# Tuning an antibody Fv against YbgC

A lysine stands on a helix near the C-terminus of YbgC, an acyl-CoA thioester hydrolase from Shigella flexneri, and the starting antibody surrounds it with aromatic and acidic side chains. All structures and outcomes here are computed, not measured.

Target: MNTTLFRWPVRVYYEDTDAGGVVYHASYVAFYERARTEMLRHHHFSQQALMAERVAFVVRKMTVEYYAPARLDDMLEIQTEITSMRGTSLVFTQRIVNAENTLLNEAEVLVVCVDPLKMKPRALPKSIVAEFKQ

Starting Fv: VH: QVELVQSGAEVKKPGESLKISCKGSGYPFIFSFFGWVRQAPGKGLEWMGEIRFKNSKTEYSPSFQGQVTISADKSISTAYLQWSSLKASDTAMYYCARTPLGTNSPEYWGQGTLVTVSS VL: DIALTQPASVSGSPGQSITISCTGTSSDVGDFEAVSWYQQHPGKAPKLMIYEVDERPSGVSNRFSGSKSGNTASLTISGLQAEDEADYYCSSFLDDDGSDVFGGGTKLTVL

Predicted structure:
Amino acid sequence: MNTTLFRWPVRVYYEDTDAGGVVYHASYVAFYERARTEMLRHHHFSQQALMAERVAFVVRKMTVEYYAPARLDDMLEIQTEITSMRGTSLVFTQRIVNAENTLLNEAEVLVVCVDPLKMKPRALPKSIVAEFKQ
Amino acid sequence: QVELVQSGAEVKKPGESLKISCKGSGYPFIFSFFGWVRQAPGKGLEWMGEIRFKNSKTEYSPSFQGQVTISADKSISTAYLQWSSLKASDTAMYYCARTPLGTNSPEYWGQGTLVTVSS
Amino acid sequence: DIALTQPASVSGSPGQSITISCTGTSSDVGDFEAVSWYQQHPGKAPKLMIYEVDERPSGVSNRFSGSKSGNTASLTISGLQAEDEADYYCSSFLDDDGSDVFGGGTKLTVL
């Protein structure tokens, strides 16, 4: 199963870089998280509304490949798609390209739907499945 | 308090058209799924299909695809189930049911609409 | 296609516990994480008793509990009462094809 590719722009700021002027390896993880959040928001799933319905998403596993550095003041495009949905989990496939469309980074992110009050897995809501299943 | 009120019982002949309704109240339904469930006399529950009010997208059970049309009027919070040509085998009780945001289970049910199709 | 198999009937005496099973007949039933149970008295609409395998809606007695093992979900009614006599249906949402399915139903008789 594949969804339409979601694109999100990120400007690299000083806070994202190390002393050498390149993006710190952990900053990419934050960029990916922002993009997943904005993908859900674009489809009218705010984190606040989901929490109110006892729906939260927790990263269980993330695999990140670092191909080339991003640098201070780069305009990045974070590309996000959902490539698998099962019972309680989603897999996001994400990529980061620069303004020249060079692939800098990619990730696969396994996310589990949980009941935030009990902190245990729960079934993906029908609304999520319906929105992202094509 | 959420309430689903269905249209009244119908007595029809084979070949006639029919449209029955399910009106929701007590909650904004824009984010809900409204489903239709058939129960033939003395038989079990059969999921027929549903509509998501947000975008009017429908999903049908394979057994009912092409047999009925599900639609909605968001301005009056009403879902519809429609036949273009009834058959005697369409004689059944028809329930509407609402699945709220964040769930996978129809939680609120209408009172049912009995449809009788006889020659 | 996907089916949920339930026994046609079960019976028990007041005060006893009974269990109704619901077995998926296809490997595509998945993790069986979206299982629900409905109670239906004659002439009435179904009432949701259990969702998400083991969750109770507000207002449902704790005499009703749910569980699963593999592709089999179970509804347990403890302290059986005369008003528990009804038809019980399991149901599942199937994320692979986006459809719901109901089991064939189980008639519970209270002796």
């Amino acid at each position: 199963m594949n969804t339409t590719l979601f694109r999100w722009p990120v400007r690299v700021y000083y806070e994202d870089t190390d002393a050498g002027g390149v993006v710190y390896h952990a900053s990419y993880v934050a960029f990916y998280e922002r993009a997943r959040t904005e993908m859900l928001r674009h489809h009218h799933f705010s984190q606040q509304a989901l929490m109110a319905e006892r729906v939260a998403f927790v990263v269980r596993k993330m695999t990140v490949e670092y191909y080339a550095p991003a640098r201070l003041d780069d305009m990045l495009e974070i590309q996000t798609e959902i490539t698998s949905m099962r019972g309680t989990s989603l897999v996001f496939t994400q990529r980061i390209v620069n303004a020249e469309n060079t692939l800098l980074n990619e990730a696969e992110v396994l996310v589990v739907c949980v009941d935030p009050l009990k902190m245990k897995p729960r079934a993906l809501p029908k609304s999520i499945v319906a929105e992202f299943k094509q | 308090q959420v309430e689903l009120v269905q249209s009244g019982a119908e007595v029809k002949k084979p070949g006639e058209s029919l449209k029955i309704s399910c009106k929701g109240s007590g909650y904004p339904f824009i984010f809900s799924f409204f489903g239709w469930v058939r129960q033939a006399p003395g038989k079990g529950l059969e999921w027929m299909g549903e509509i998501r009010f947000k975008n009017s997208k429908t999903e049908y059970s394979p057994s009912f695809q092409g047999q009925v049309t599900i639609s909605a009027d968001k301005s009056i919070s009403t879902a519809y189930l429609q036949w273009s040509s009834l058959k005697a085998s369409d004689t059944a009780m028809y329930y509407c049911a609402r699945t709220p945001l964040g769930t996978n289970s129809p939680e609120y049910w209408g009172q049912g609409t009995l449809v009788t199709v006889s020659s | 296609d996907i089916a949920l198999t339930q026994p046609a009937s079960v019976s028990g005496s007041p005060g006893q516990s009974i269990t109704i099973s619901c077995t998926g007949t296809s490997s595509d039933v998945g993790d069986f994480e979206a299982v629900s149970w409905y109670q239906q008295h004659p002439g009435k609409a179904p009432k949701l008793m259990i969702y998400e395998v083991d969750e109770r809606p507000s207002g449902v007695s704790n005499r009703f509990s749910g569980s699963k093992s593999g592709n089999t979900a179970s509804l347990t009614i403890s302290g059986l009462q005369a008003e528990d006599e009804a038809d019980y249906y399991c149901s599942s949402f199937l994320d692979d094809d986006g459809s719901d399915v109901f089991g064939g139903g189980t008639k519970l008789t209270v002796l």

That lysine is K126. Binder residues carry VH or VL, target residues have no prefix, and numbering is sequential along each chain.

## VL F93→W

VL F93 rests against K126 and V129. Does a larger ring help?

This design outperforms the start in silico and becomes the incumbent. Tryptophan keeps both partners and may cover them better. Elsewhere, VH L101 reaches P125, and one backbone hydrogen bond gives way to another.

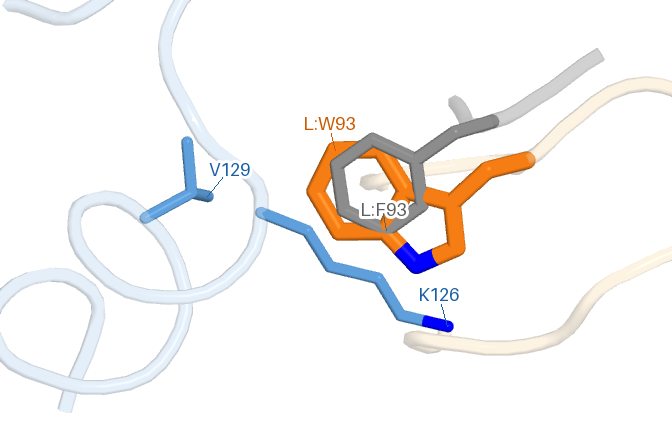
VL F93→W beside K126 and V129, with the old side chain gray, the new one orange and target residues blue. These views use one predicted model apiece and draw its polar contacts as dashes; the text counts only contacts that most of the models share.

## VH F31→H/K54→D/L101→Y and VL E55→Q

VH F31 touches H44, F45 and S127, and VH L101 lies against E53, V55 and P125. VH K54 pairs with E131, and VL E55 with K118 and K120. What happens when all four change?

The design underperforms by a wide margin and is dropped. Its placement is too uncertain to assign contacts. Disrupted charge pairing and packing are plausible causes, but no single mutation can be blamed.

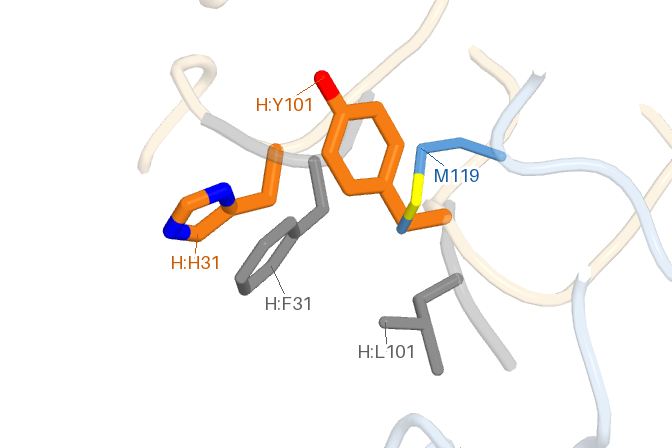
VH L101→Y/F31→H near M119, with the old binder laid onto the new pose.

## VL A34→Y

VL A34 only grazes A123. Is a longer reach useful?

The result is level with the incumbent, so alanine stays. Tyrosine settles against A123, but lost contacts with K126, S127 and V129 elsewhere may offset that.

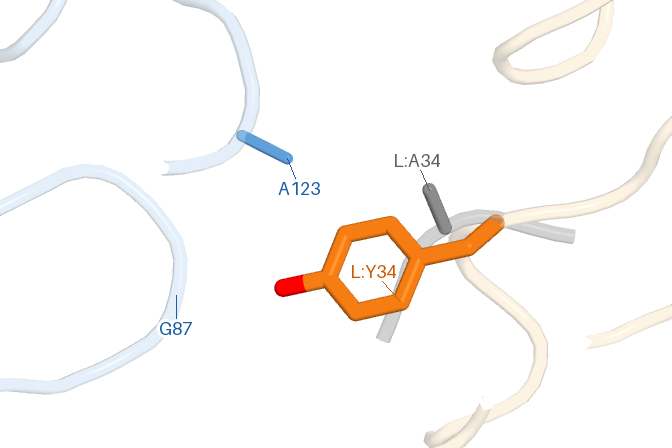
VL A34→Y beside G87 and A123.

## VH E107→L

VH E107, in CDR-H3, has no lasting contact with the target. Can it matter?

Leucine outperforms glutamate in silico and is kept. It makes no stable contact either, so the interface leaves this gain unexplained.

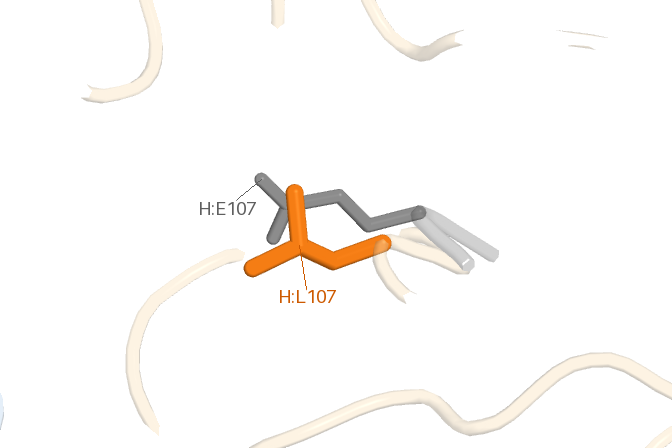
VH E107→L, with no target residue close enough to draw.

## VL G30→D

VL G30, in CDR-L1, has no regular partner. What does an acid bring?

It probably underperforms, and glycine remains. Aspartate forms a salt bridge with R86 and touches G87, but the binder loses contacts with L50, E53 and K120, perhaps a poor trade.

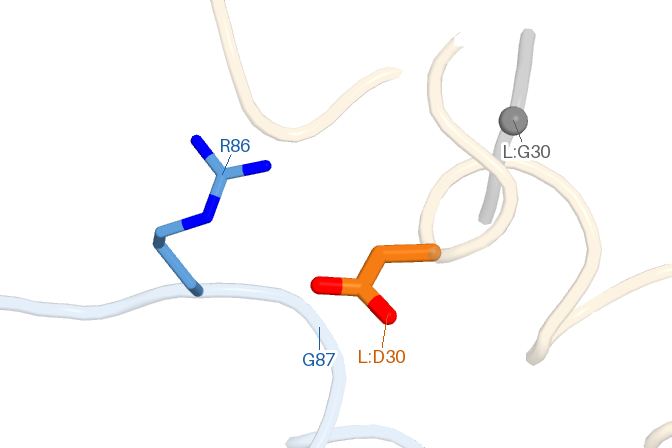
VL G30→D near R86 and G87, with the old binder laid onto the new pose.

## VL D54→S

VL D54 forms a salt bridge with K120. How does a neutral serine compare?

The two designs tie, and the incumbent stands. The bridge disappears, which suggests it contributes little.

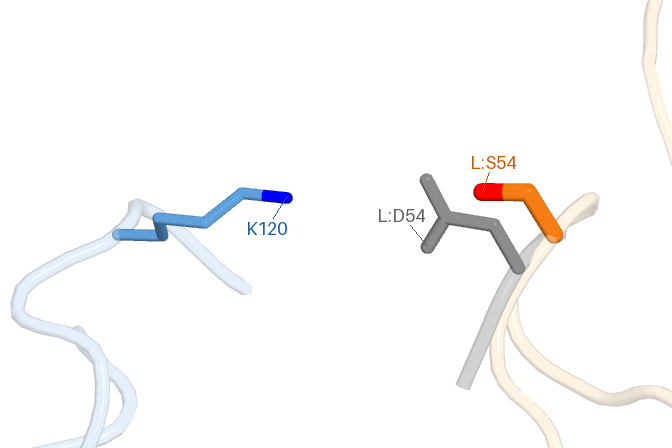
VL D54→S beside K120.

## VH R52→F and VL G30→D/E33→I/A34→Y

VH R52 hydrogen-bonds to S127, touches A130 and pairs with E131. The three VL residues lack steady partners in the incumbent. How does this mostly hydrophobic set fare?

It slightly outperforms the incumbent in silico, and all four mutations carry forward. VH F52 lies on S127 and A130, and VL I33 on G87 and A123. VL Y34 meets A123 and hydrogen-bonds to the L124 backbone, while VL D30 stays unengaged. Added nonpolar packing may outweigh the lost polar bonds, though the credit cannot be divided.

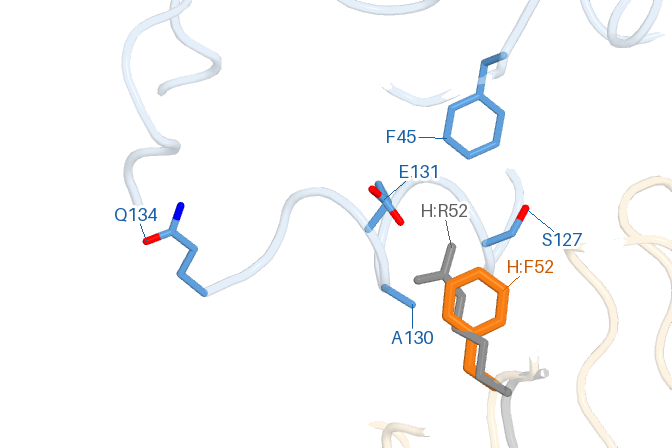
VH R52→F among F45, S127, A130, E131 and Q134.

## VH P28→N

VH P28, in CDR-H1, makes no consistent contact. Does a more flexible, polar residue change anything?

The prediction hardly moves, and proline is retained. Asparagine likewise finds no partner.

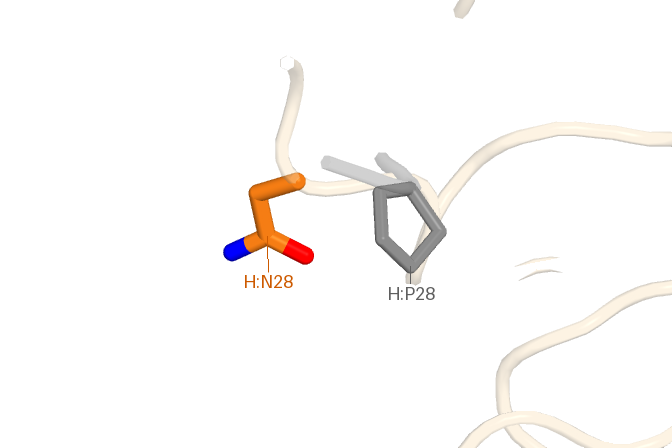
VH P28→N, with no target residue in drawing range.

## VL W93→Y

VL W93 covers K126 and V129. How does tyrosine do there?

It roughly matches tryptophan, which stays. Tyrosine keeps K126 but releases V129, suggesting that either ring serves in this background.

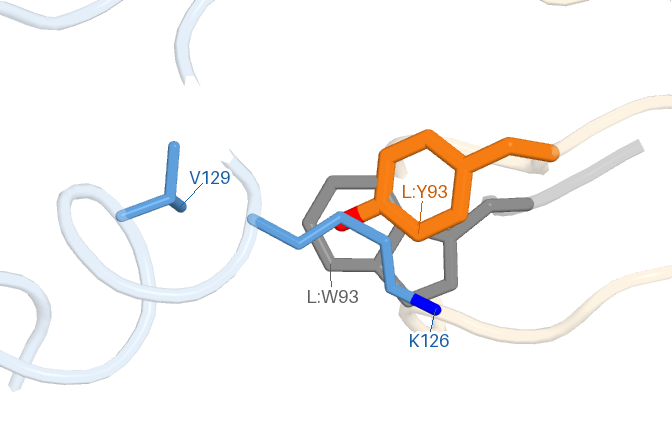
VL W93→Y beside K126 and V129.

## VH E50→W/G102→E and VL I33→N/Y34→F

VH E50 pairs with K126, and the VH G102 backbone bonds to E53 and R122. VL I33 and VL Y34 share A123, the latter also bonding to L124. What follows from rearranging these polar and nonpolar groups?

The combination underperforms in silico and is discarded. VH W50 only brushes K126, VL N33 disengages, and VL F34 loses the hydrogen bond. VH E102 gains a salt bridge with R54 but sits near the like-charged E53. Several of these changes could contribute.

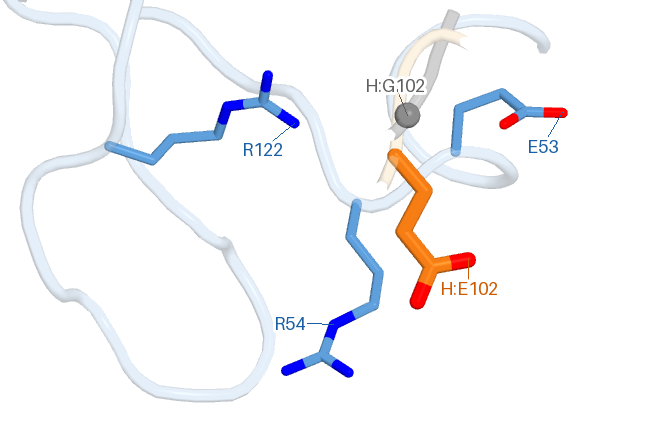
VH G102→E near E53, R54 and R122.

## VL D95→M

VL D95, in CDR-L3, holds K133 through a salt bridge and a backbone hydrogen bond. Is a nonpolar chain worth giving up the charge?

Methionine outperforms aspartate in silico, making this the incumbent. It keeps the backbone bond and nestles against M85, R86 and V129, likely burying nonpolar surface. Meanwhile VL D96 takes over the K133 bridge, and VL D100 pairs with K126.

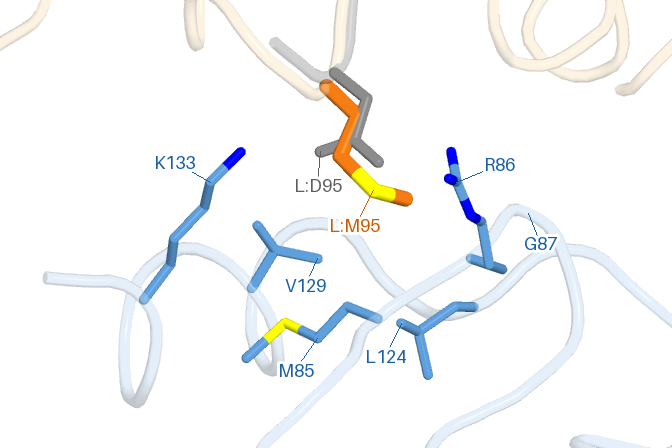
VL D95→M among M85, R86, G87, L124, V129 and K133.

## VH L101→E

VH L101 sits among F45, E53, V55 and P125. Does a carboxylate suit that spot?

The design underperforms, so leucine stays. Glutamate hydrogen-bonds to S127 but leaves F45, V55 and P125. A largely hydrophobic patch bordered by an acid is probably a poor home for negative charge.

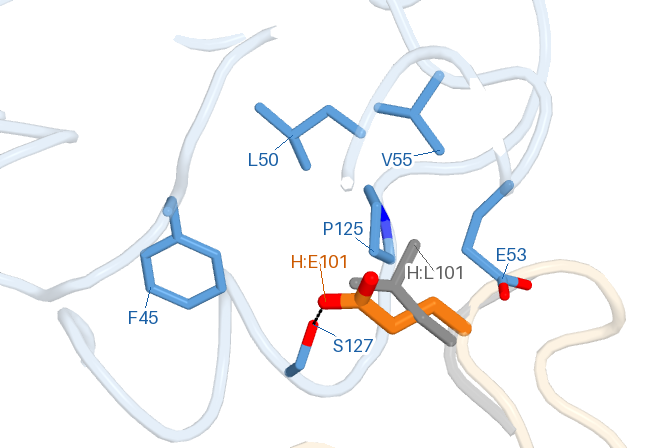
VH L101→E among F45, L50, E53, V55, P125 and S127.

## VH P106→F

VH P106 has no steady hold on the target. Does an aromatic ring make a difference?

The outcome is essentially unchanged, and the mutation is not adopted. Phenylalanine also stays clear of the target.

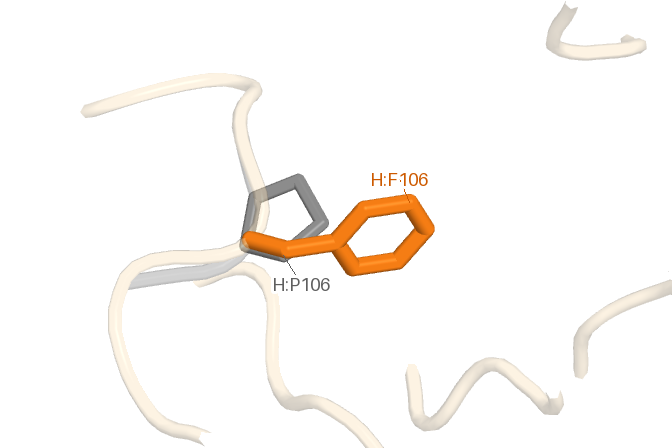
VH P106→F, with no target residue near enough to show.

## VL D100→Y

VL D100 forms a salt bridge with K126. Would that lysine prefer another ring?

Tyrosine underperforms in silico and is set aside. It makes no lasting contact, so the lost charge pair is the likely cost.

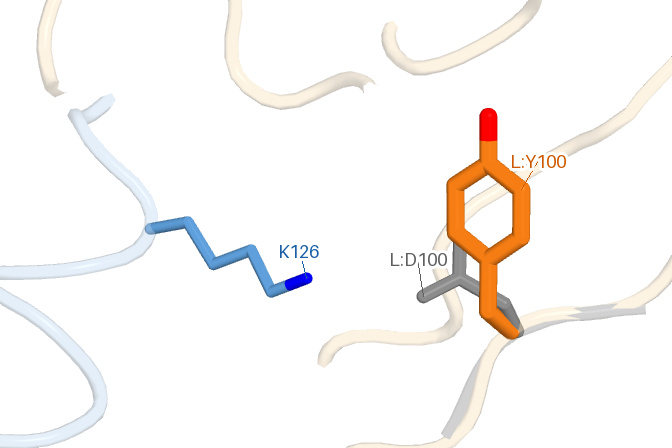
VL D100→Y beside K126.

## What YbgC wants from a binder

The best design combines VH R52→F/E107→L with VL G30→D/E33→I/A34→Y/F93→W/D95→M, and it far outperforms the start in silico.

Final Fv: VH: QVELVQSGAEVKKPGESLKISCKGSGYPFIFSFFGWVRQAPGKGLEWMGEIFFKNSKTEYSPSFQGQVTISADKSISTAYLQWSSLKASDTAMYYCARTPLGTNSPLYWGQGTLVTVSS VL: DIALTQPASVSGSPGQSITISCTGTSSDVDDFIYVSWYQQHPGKAPKLMIYEVDERPSGVSNRFSGSKSGNTASLTISGLQAEDEADYYCSSWLMDDGSDVFGGGTKLTVL

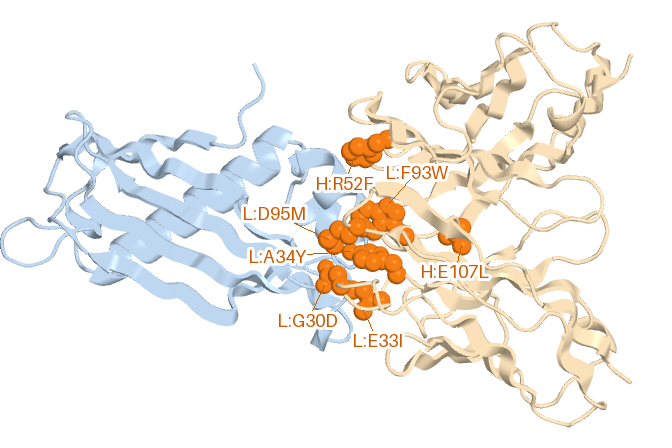
The final complex, with the target pale blue, the binder pale orange and mutated side chains as orange spheres.

The predictions favor enclosing K126 with acids at VH 50 and VL 100 and aromatic rings at VH 33 and VL 93, where tryptophan or tyrosine serves. They also favor nonpolar chains nearby: leucine at VH 101 for F45, V55 and P125, and methionine at VL 95 for M85 and V129.

VH F52 on the helix, VL I33 and VL Y34 over A123, and VL D30, which pairs with R86 in the final model, are favored only as a group. VH L107 helps without an evident contact.

The predictions argue against an acid at VH 101 or a ring in place of VL D100. They also disfavor disturbing the packing of VH F31 and VH L101 together with the salt bridges of VH K54 and VL E55. A new contact counts for little when others are lost to make it.